# Antibody variants against GerE

An asparagine in a short loop between two helices marks this site on the spore germination protein GerE, with leucines and charged residues nearby.

Target sequence: MHINNYRDNVGHMKKLLTNREKEIFELLVQNRDTDQIAALLNISSKTVRNHISNVIQKLGVKGRSQALLELIKMQAINL

Starting antibody Fv: VH: EVQLVESGGGLVQPGGSLRLSCAASGFTFSDHFMNWVRQAPGKGLEWVGQILSKDNSYTTHYAESVKGRFTISRDDSKNSLYLQMNSLKTEDTAVYYCARGDPGVSGGMDYWGQGTTVTVSS VL: DIVMTQTPLSLSVTPGQPASISCKSSQSSNPRLFRRFVNWVLQKPGQSPQRLIYEASKRASGVPDRFSGSGSGTDFTLKISRVEAEDVGVYYCMQSFEGLTFGQGTKLEIK

Modelled complex:
């Protein structure tokens, strides 16, 4: 079971990760680096880094390694 | 209107070289990854390679069948994509298309040129 | 390399009838993610290829809603709900998850 939703103040289901954020972190789990992910998704490496930064901020963790660990624990991304 | 126009095709002997060009207009060329795709007579499509944007350091990738023989380059100031083909083989006989990457869309090529024909024959 | 295998390789259809083309990948390490890198391309007679479907199921701009893509894991399908004369050509699936490879193509003809 994948947990990628939470409820907001009015009870509406909200995604923790956007579809793009989920894609990027699933590729990171596949041992793809930022440049490889950029090539695969047809976007700049800067854009990939910005998405990673947004997830780090959402989770309130120190870096991408900790973000990956938290997302795996929460079953928010596929392995 | 988006346009991609390939040129430089022709007849060449095995072991020879050719340089193909693709002139782009109607869009911001520098924002797009660019691809070469070929099609041998009566056969299917075969990806040749790609070149990424400036923000991706113009990184190139190639199909195994052309590695070491073909070189993809681009000149963003001229809105142009190039394919340098060396050590040509009869198996390289094909129509060569340039194809535009679709920014933000995984793996897609959303516009294709009309193609230029390369014939490698004795 | 990931091999994309299409069936059938040739298809002859009466106008107004449905058509279905299968594309199977040889391997995927992340079945859910892989579908995001699957495209369908049509090459009409005497024309350059054109994108039909991207991310397995999304129609490209200007593609009629009689075309639909589906699938996950290793199995992908392109369906045409009612074939029209302008649908003749060769249909290719392709993947861009590891390198970029096309299926062999499926030639669609009107019976």
């Amino acid at each position: 079971m994948h947990i990628n939703n939470y409820r907001d103040n009015v009870g509406h289901m909200k995604k923790l990760l956007t579809n793009r954020e989920k894609e990027i972190f699933e590729l990171l789990v596949q041992n793809r680096d930022t440049d490889q992910i950029a090539a695969l998704l047809n976007i700049s490496s800067k854009t990939v880094r910005n998405h990673i930064s947004n997830v780090i901020q959402k989770l309130g963790v120190k870096g991408r390694s900790q973000a990956l660990l938290e997302l795996i624990k929460m079953q928010a991304i596929n392995l | 209107e988006v346009q991609l126009v390939e040129s430089g095709g022709g007849l060449v002997q095995p072991g020879g070289s050719l340089r193909l060009s693709c002139a782009a207009s109607g869009f911001t060329f520098s924002d797009h990854f660019m691809n070469w795709v070929r099609q041998a007579p009566g056969k299917g499509l075969e990806w040749v390679g790609q070149i990424l944007s400036k923000d991706n350091s113009y990184t190139t990738h190639y199909a195994e069948s052309v590695k070491g023989r073909f070189t993809i380059s681009r000149d963003d100031s001229k809105n142009s994509l190039y394919l340098q083909m060396n050590s040509l083989k009869t198996e390289d006989t094909a129509v060569y298309y340039c194809a535009r990457g679709d920014p933000g869309v995984s793996g897609g090529m959303d516009y294709w040129g009309q193609g230029t024909t390369v014939t490698v024959s004795s | 390399d990931i091999v994309m295998t299409q069936t059938p390789l040739s298809l002859s259809v009466t106008p107004g009838q449905p058509a279905s083309i299968s594309c199977k990948s040889s391997q995927s390490s992340n079945p859910r993610l892989f579908r995001r890198f699957v495209n369908w391309v049509l090459q009409k007679p005497g024309q350059s290829p054109q994108r039909l479907i991207y991310e397995a199921s999304k129609r490209a701009s200007g593609v009629p809603d009689r075309f639909s893509g589906s699938g996950s894991g290793t199995d992908f399908t392109l369906k045409i709900s009612r074939v029209e004369a302008e649908d003749v050509g060769v249909y290719y699936c392709m993947q861009s998850f590891e390198g970029l490879t096309f299926g062999q193509g499926t030639k669609l003809e009107i019976k």

All effects described here are computed from predicted structures and their interfaces, not measured. Antibody residues are labelled VH or VL and numbered sequentially along each chain; unlabelled residues belong to GerE. Each variant is made from, and compared with, the best design so far, called the baseline.

## 1. VL F97L and VL E98Q

Both changes lie in CDR-L3, whose original contacts are unknown because the starting antibody cannot be placed reliably. The predicted gain is large, and both are kept. VL L97 forms a backbone hydrogen bond to target R32, while VL Q98 has no consistent partner. Neither change can be credited alone.

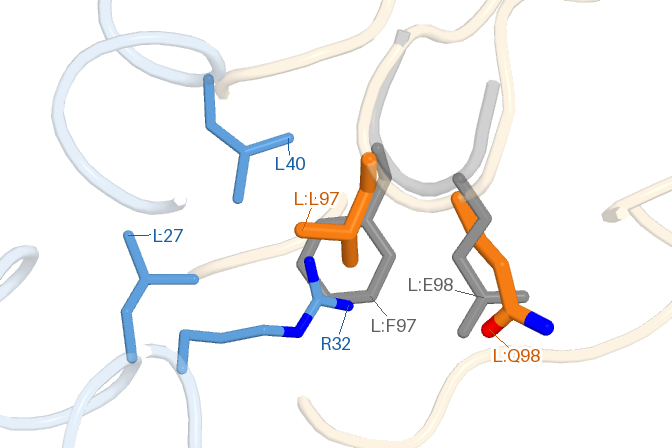
VL F97L and VL E98Q near target L27, R32 and L40, with old side chains gray, new ones orange and target residues blue. The close-ups each come from a single predicted structure, whose polar contacts are dashed; the text goes by what most predictions agree on, which may be fewer bonds.

## 2. VH V105T and VL R32H

VH V105 in CDR-H3 makes a backbone hydrogen bond to N42, and VL R32 in CDR-L1 forms a salt bridge with E26. The variant is less likely to bind, by the model. Threonine only grazes the target, and histidine rests against N78. New packing of VL F37 on L27 and VL L97 on L40 apparently cannot offset the lost bonds.

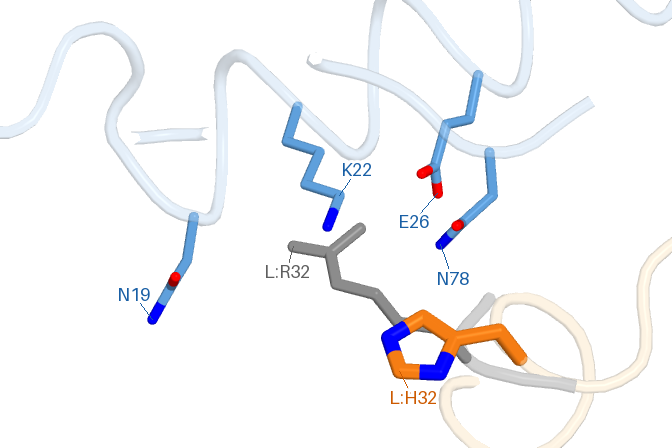
VL R32H near target K22, E26 and N78.

## 3. VH G108Y and VL R32I

These changes replace a CDR-H3 glycine with a backbone hydrogen bond to N42 and the arginine paired with E26. A large predicted loss follows, with no reliable placement. Tyrosine's bulk, the missing salt bridge or both may be responsible.

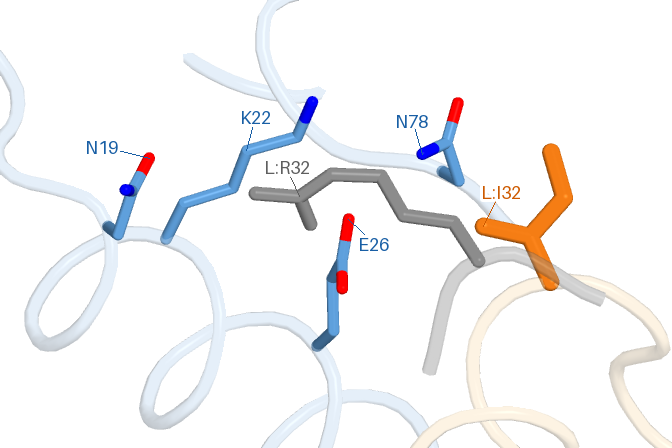
VL R32I near target K22, E26 and N78.

## 4. VH G104S and VL S96G

VH G104 hydrogen-bonds through its backbone to R20 and N42, while VL S96 brushes L40. The pair is predicted to be severely damaging, leaving the complex uncertain. Glycine may permit a CDR-H3 conformation that serine disfavors, though its effect is not isolated.

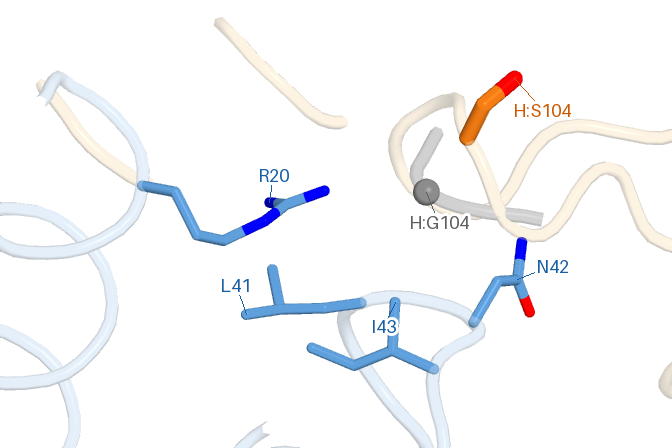
VH G104S overlaid on the baseline pose, near target R20 and N42.

## 5. VL L33Y and VL S96M

VL L33 in CDR-L1 lies against E23 and L27, and VL S96 lightly contacts L40. By the model, binding is far less likely. No dependable arrangement emerges, possibly because the larger side chains crowd the leucine patch.

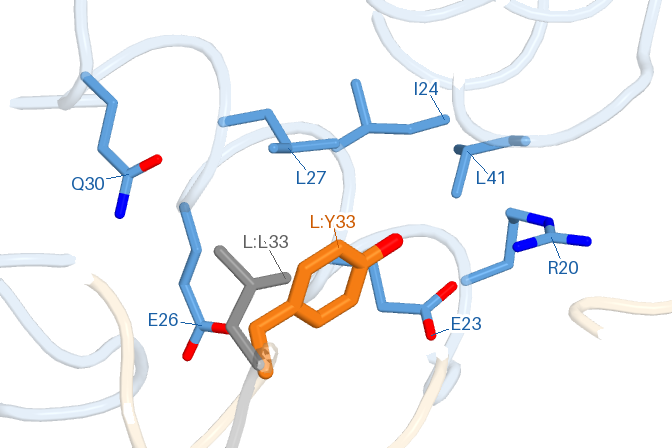
VL L33Y overlaid on the baseline pose, near target E23 and L27.

## 6. VL S29I

Isoleucine replaces a CDR-L1 serine hydrogen-bonded to Q30. The result is a predicted loss. Isoleucine scarcely reaches Q30, and the bond from VH V105 to N42 also disappears. A small hydroxyl group probably suits the glutamine amide better than a hydrocarbon does.

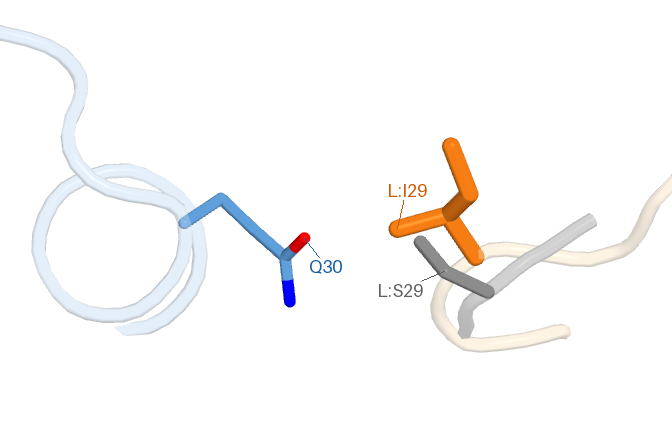
VL S29I beside target Q30.

## 7. VH S53T and VH D102E

VH S53 in CDR-H2 has no stable contact, and VH D102 in CDR-H3 grazes N42. The changes are predicted to be advantageous, and both enter the baseline. VH E102 gains a backbone hydrogen bond to N42 as VH V105 loses its own, while VH T53 remains unengaged. The loop may settle differently, but either change could contribute.

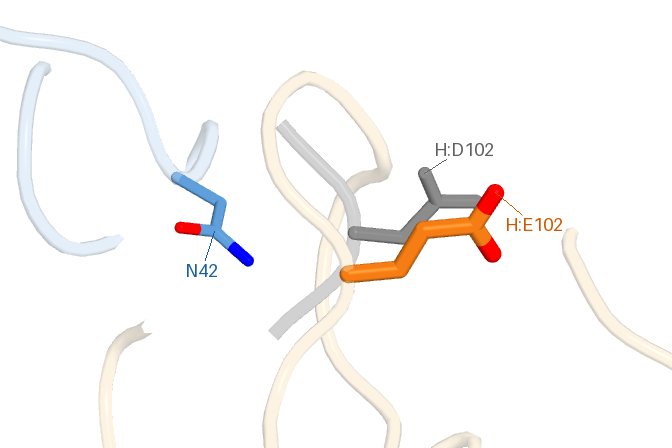
VH D102E beside target N42.

## 8. VL S29R and VL N30R

Arginines replace CDR-L1 neighbors that hydrogen-bond to Q30 and E26, respectively. The predicted loss is large. VL R29 finds no lasting partner, while VL R30 contacts Q30 and L79 and bonds to the L79 backbone. These contacts seem a poor exchange for the original bonds.

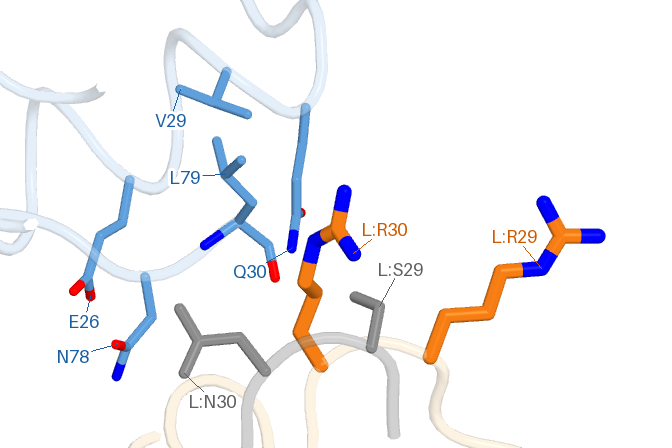
VL S29R and VL N30R near target E26, Q30 and L79.

## 9. VH E102Y

Tyrosine replaces the glutamate that makes a backbone hydrogen bond to N42. This variant is much less likely to bind, by the model, and cannot be positioned with confidence. The ring may fit poorly where the smaller, acidic aspartate and glutamate are accommodated.

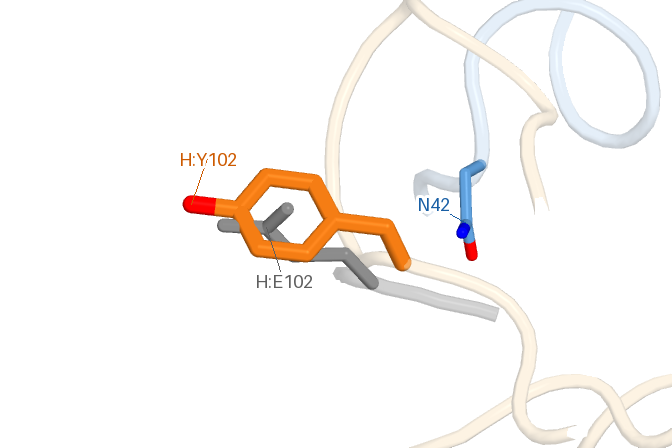
VH E102Y overlaid on the baseline pose, beside target N42.

## 10. VL N30Y

The asparagine hydrogen-bonded to E26 becomes tyrosine. The change is predicted to be strongly damaging. Tyrosine leans on Q30 without bonding to E26, suggesting that a compact polar residue fits better.

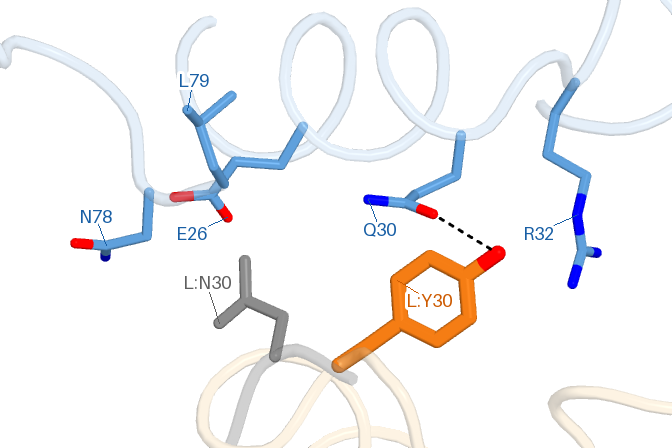
VL N30Y near target E26 and Q30.

## 11. VH F33A and VL R32K

VH F33 in CDR-H1 covers A39 and N42, and VL R32 pairs with E26. Together the changes bring a predicted loss. Alanine keeps only marginal contact with N42, and lysine, despite its positive charge, merely skims N78. Lost packing and the lost salt bridge may both matter.

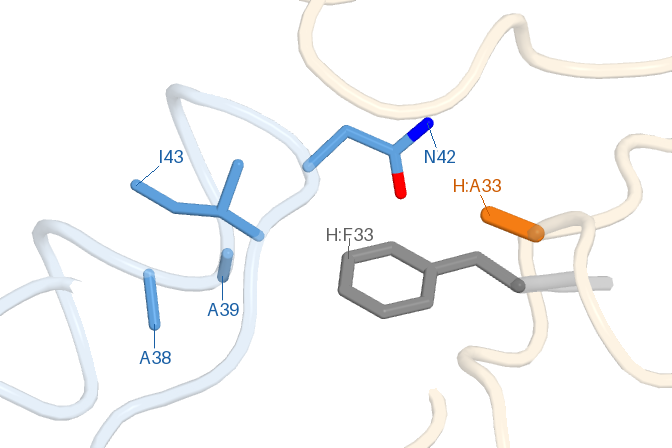
VH F33A near target A39 and N42.

## 12. VL F37L

This CDR-L1 phenylalanine sits against L40 and L41. With leucine, the model makes binding far less likely and offers no trustworthy pose. Hydrophobicity alone appears insufficient here.

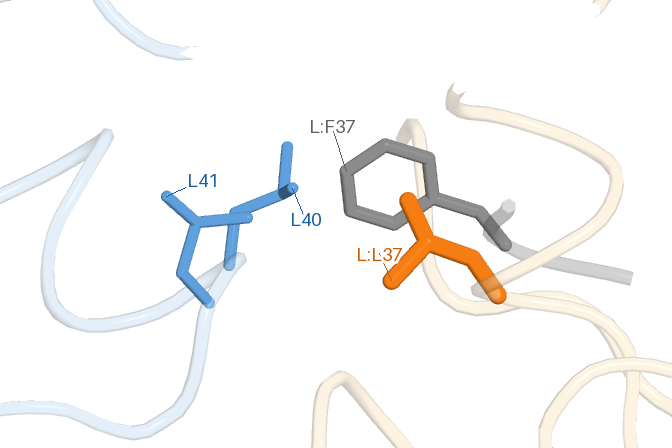
VL F37L near target L40 and L41.

## 13. VH N56V and VH P103Q

VH N56 in CDR-H2 hydrogen-bonds to the I43 backbone, and VH P103 brushes N42. A large predicted loss results, with the interface unresolved. Valine lacks asparagine's bonding amide, and removing proline may loosen CDR-H3; the effects cannot be separated.

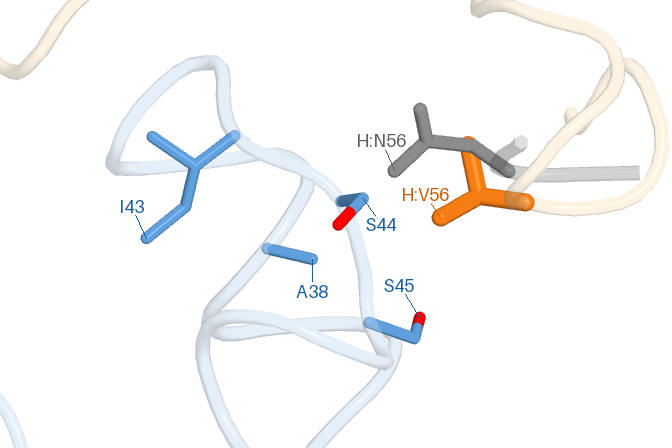
VH N56V overlaid on the baseline pose, near target I43 and S44.

## 14. VL R32E

The arginine paired with E26 becomes glutamate, reversing its charge. The variant is more likely to bind, by the model, and becomes the baseline. VL E32 forms a salt bridge with K22 instead. This helix presents opposite charges a turn apart, and its lysine may be the better-placed partner.

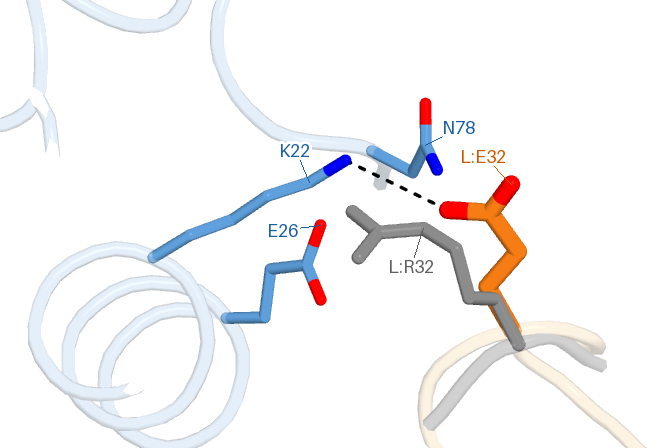
VL R32E near target K22, E26 and N78.

## 15. VL N30G and VL L33K

VL N30 now only skims E26, Q30 and N78, while VL L33 rests on E26 and L27. The combination is predicted to be highly damaging, and no placement is reliable. Lysine may bring charge against nonpolar L27, and glycine may make CDR-L1 too flexible.

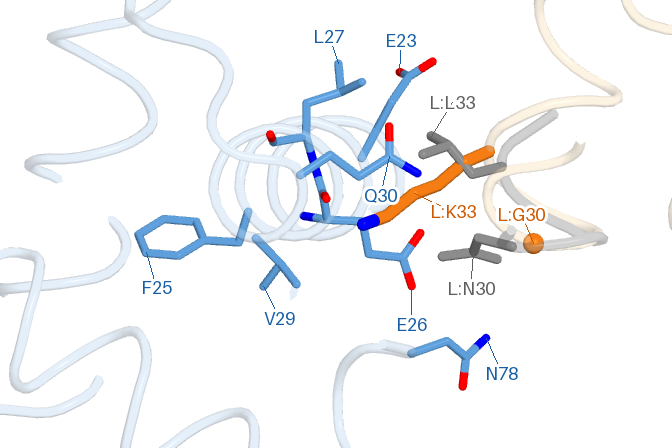
VL N30G and VL L33K overlaid on the baseline pose, near target E26, L27 and Q30.

## 16. VH L52W and VH V105W

VH L52 in CDR-H2 packs against A39, and VH V105 lightly contacts L41 and N42. Modelled binding becomes much less likely, with no well-defined complex. One or both tryptophans may be too large for this edge of the site.

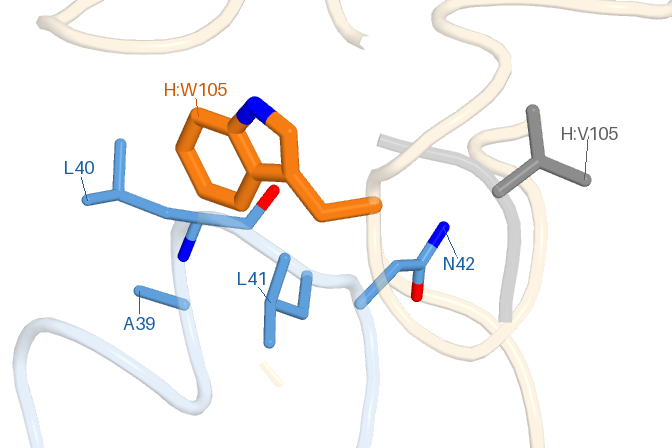
VH V105W overlaid on the baseline pose, near target L41 and N42.

## 17. VH P103S and VL N30H

Both original residues make glancing contacts, proline with N42 and asparagine with E26, Q30 and N78. The outcome is a large predicted loss. Histidine meets Q30 and bonds to the L79 backbone, VH F33 adds packing on A38 and I43, and VH N56 reaches S44. However, VH E102 loses its bond to N42, which may reflect a costly shift in CDR-H3.

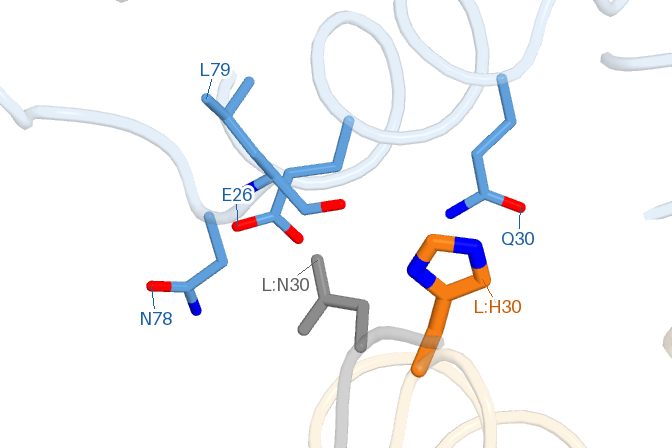
VL N30H near target Q30 and L79.

## 18. VL F37I

The phenylalanine now spans L27, L40 and L41. Isoleucine is predicted to be severely damaging and leaves the antibody's position uncertain. Like leucine, it probably cannot cover this patch as a broad, flat ring does.

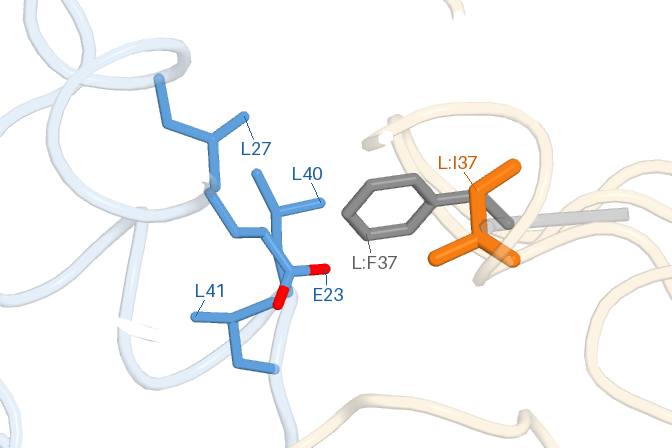
VL F37I near target L27, L40 and L41.

## The final design and what the target favors

Variant 14 is the best overall, carrying VH S53T, VH D102E, VL R32E, VL F97L and VL E98Q. It represents a large predicted gain over the start, with moderate confidence in its interface.

Final sequence: VH: EVQLVESGGGLVQPGGSLRLSCAASGFTFSDHFMNWVRQAPGKGLEWVGQILTKDNSYTTHYAESVKGRFTISRDDSKNSLYLQMNSLKTEDTAVYYCARGEPGVSGGMDYWGQGTTVTVSS VL: DIVMTQTPLSLSVTPGQPASISCKSSQSSNPELFRRFVNWVLQKPGQSPQRLIYEASKRASGVPDRFSGSGSGTDFTLKISRVEAEDVGVYYCMQSLQGLTFGQGTKLEIK

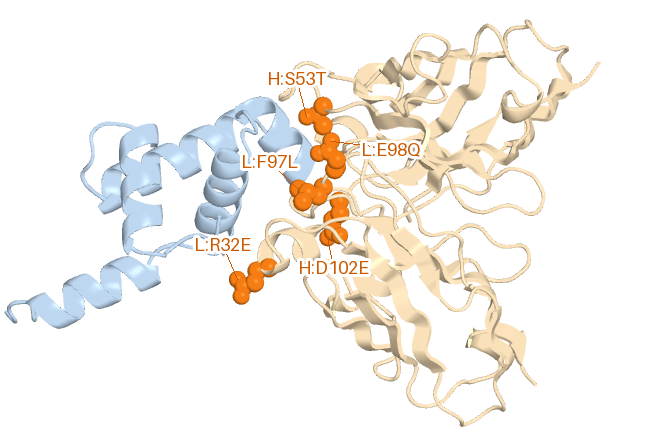
The final complex, with GerE pale blue, the antibody pale orange and side chains that differ from the start as orange spheres.

The predictions favor a heavy chain that surrounds target N42. VH E102 and VH G104 make backbone hydrogen bonds to it, and the glycine also bonds to R20. Aromatic VH F33 covers A39 and N42, aliphatic VH L52 meets A39, and polar VH N56 bonds to the I43 backbone.

In the light chain, they favor a ring at VL F37 over L27, L40 and L41, with nonpolar VL L33 alongside. Polar contacts border this patch: small VL S29 with Q30, acidic VL E32 with K22, and VL L97 through a backbone bond with target R32, to which VL Q98 also hydrogen-bonds in the final model.

Single changes argue against aliphatic replacements for VL F37 or VL S29, and against tyrosine at VL N30 or VH E102. Paired changes suggest, less firmly, avoiding added bulk in CDR-H3 and keeping its glycines and proline. Extra contacts gained at the expense of existing polar bonds often accompany a predicted loss.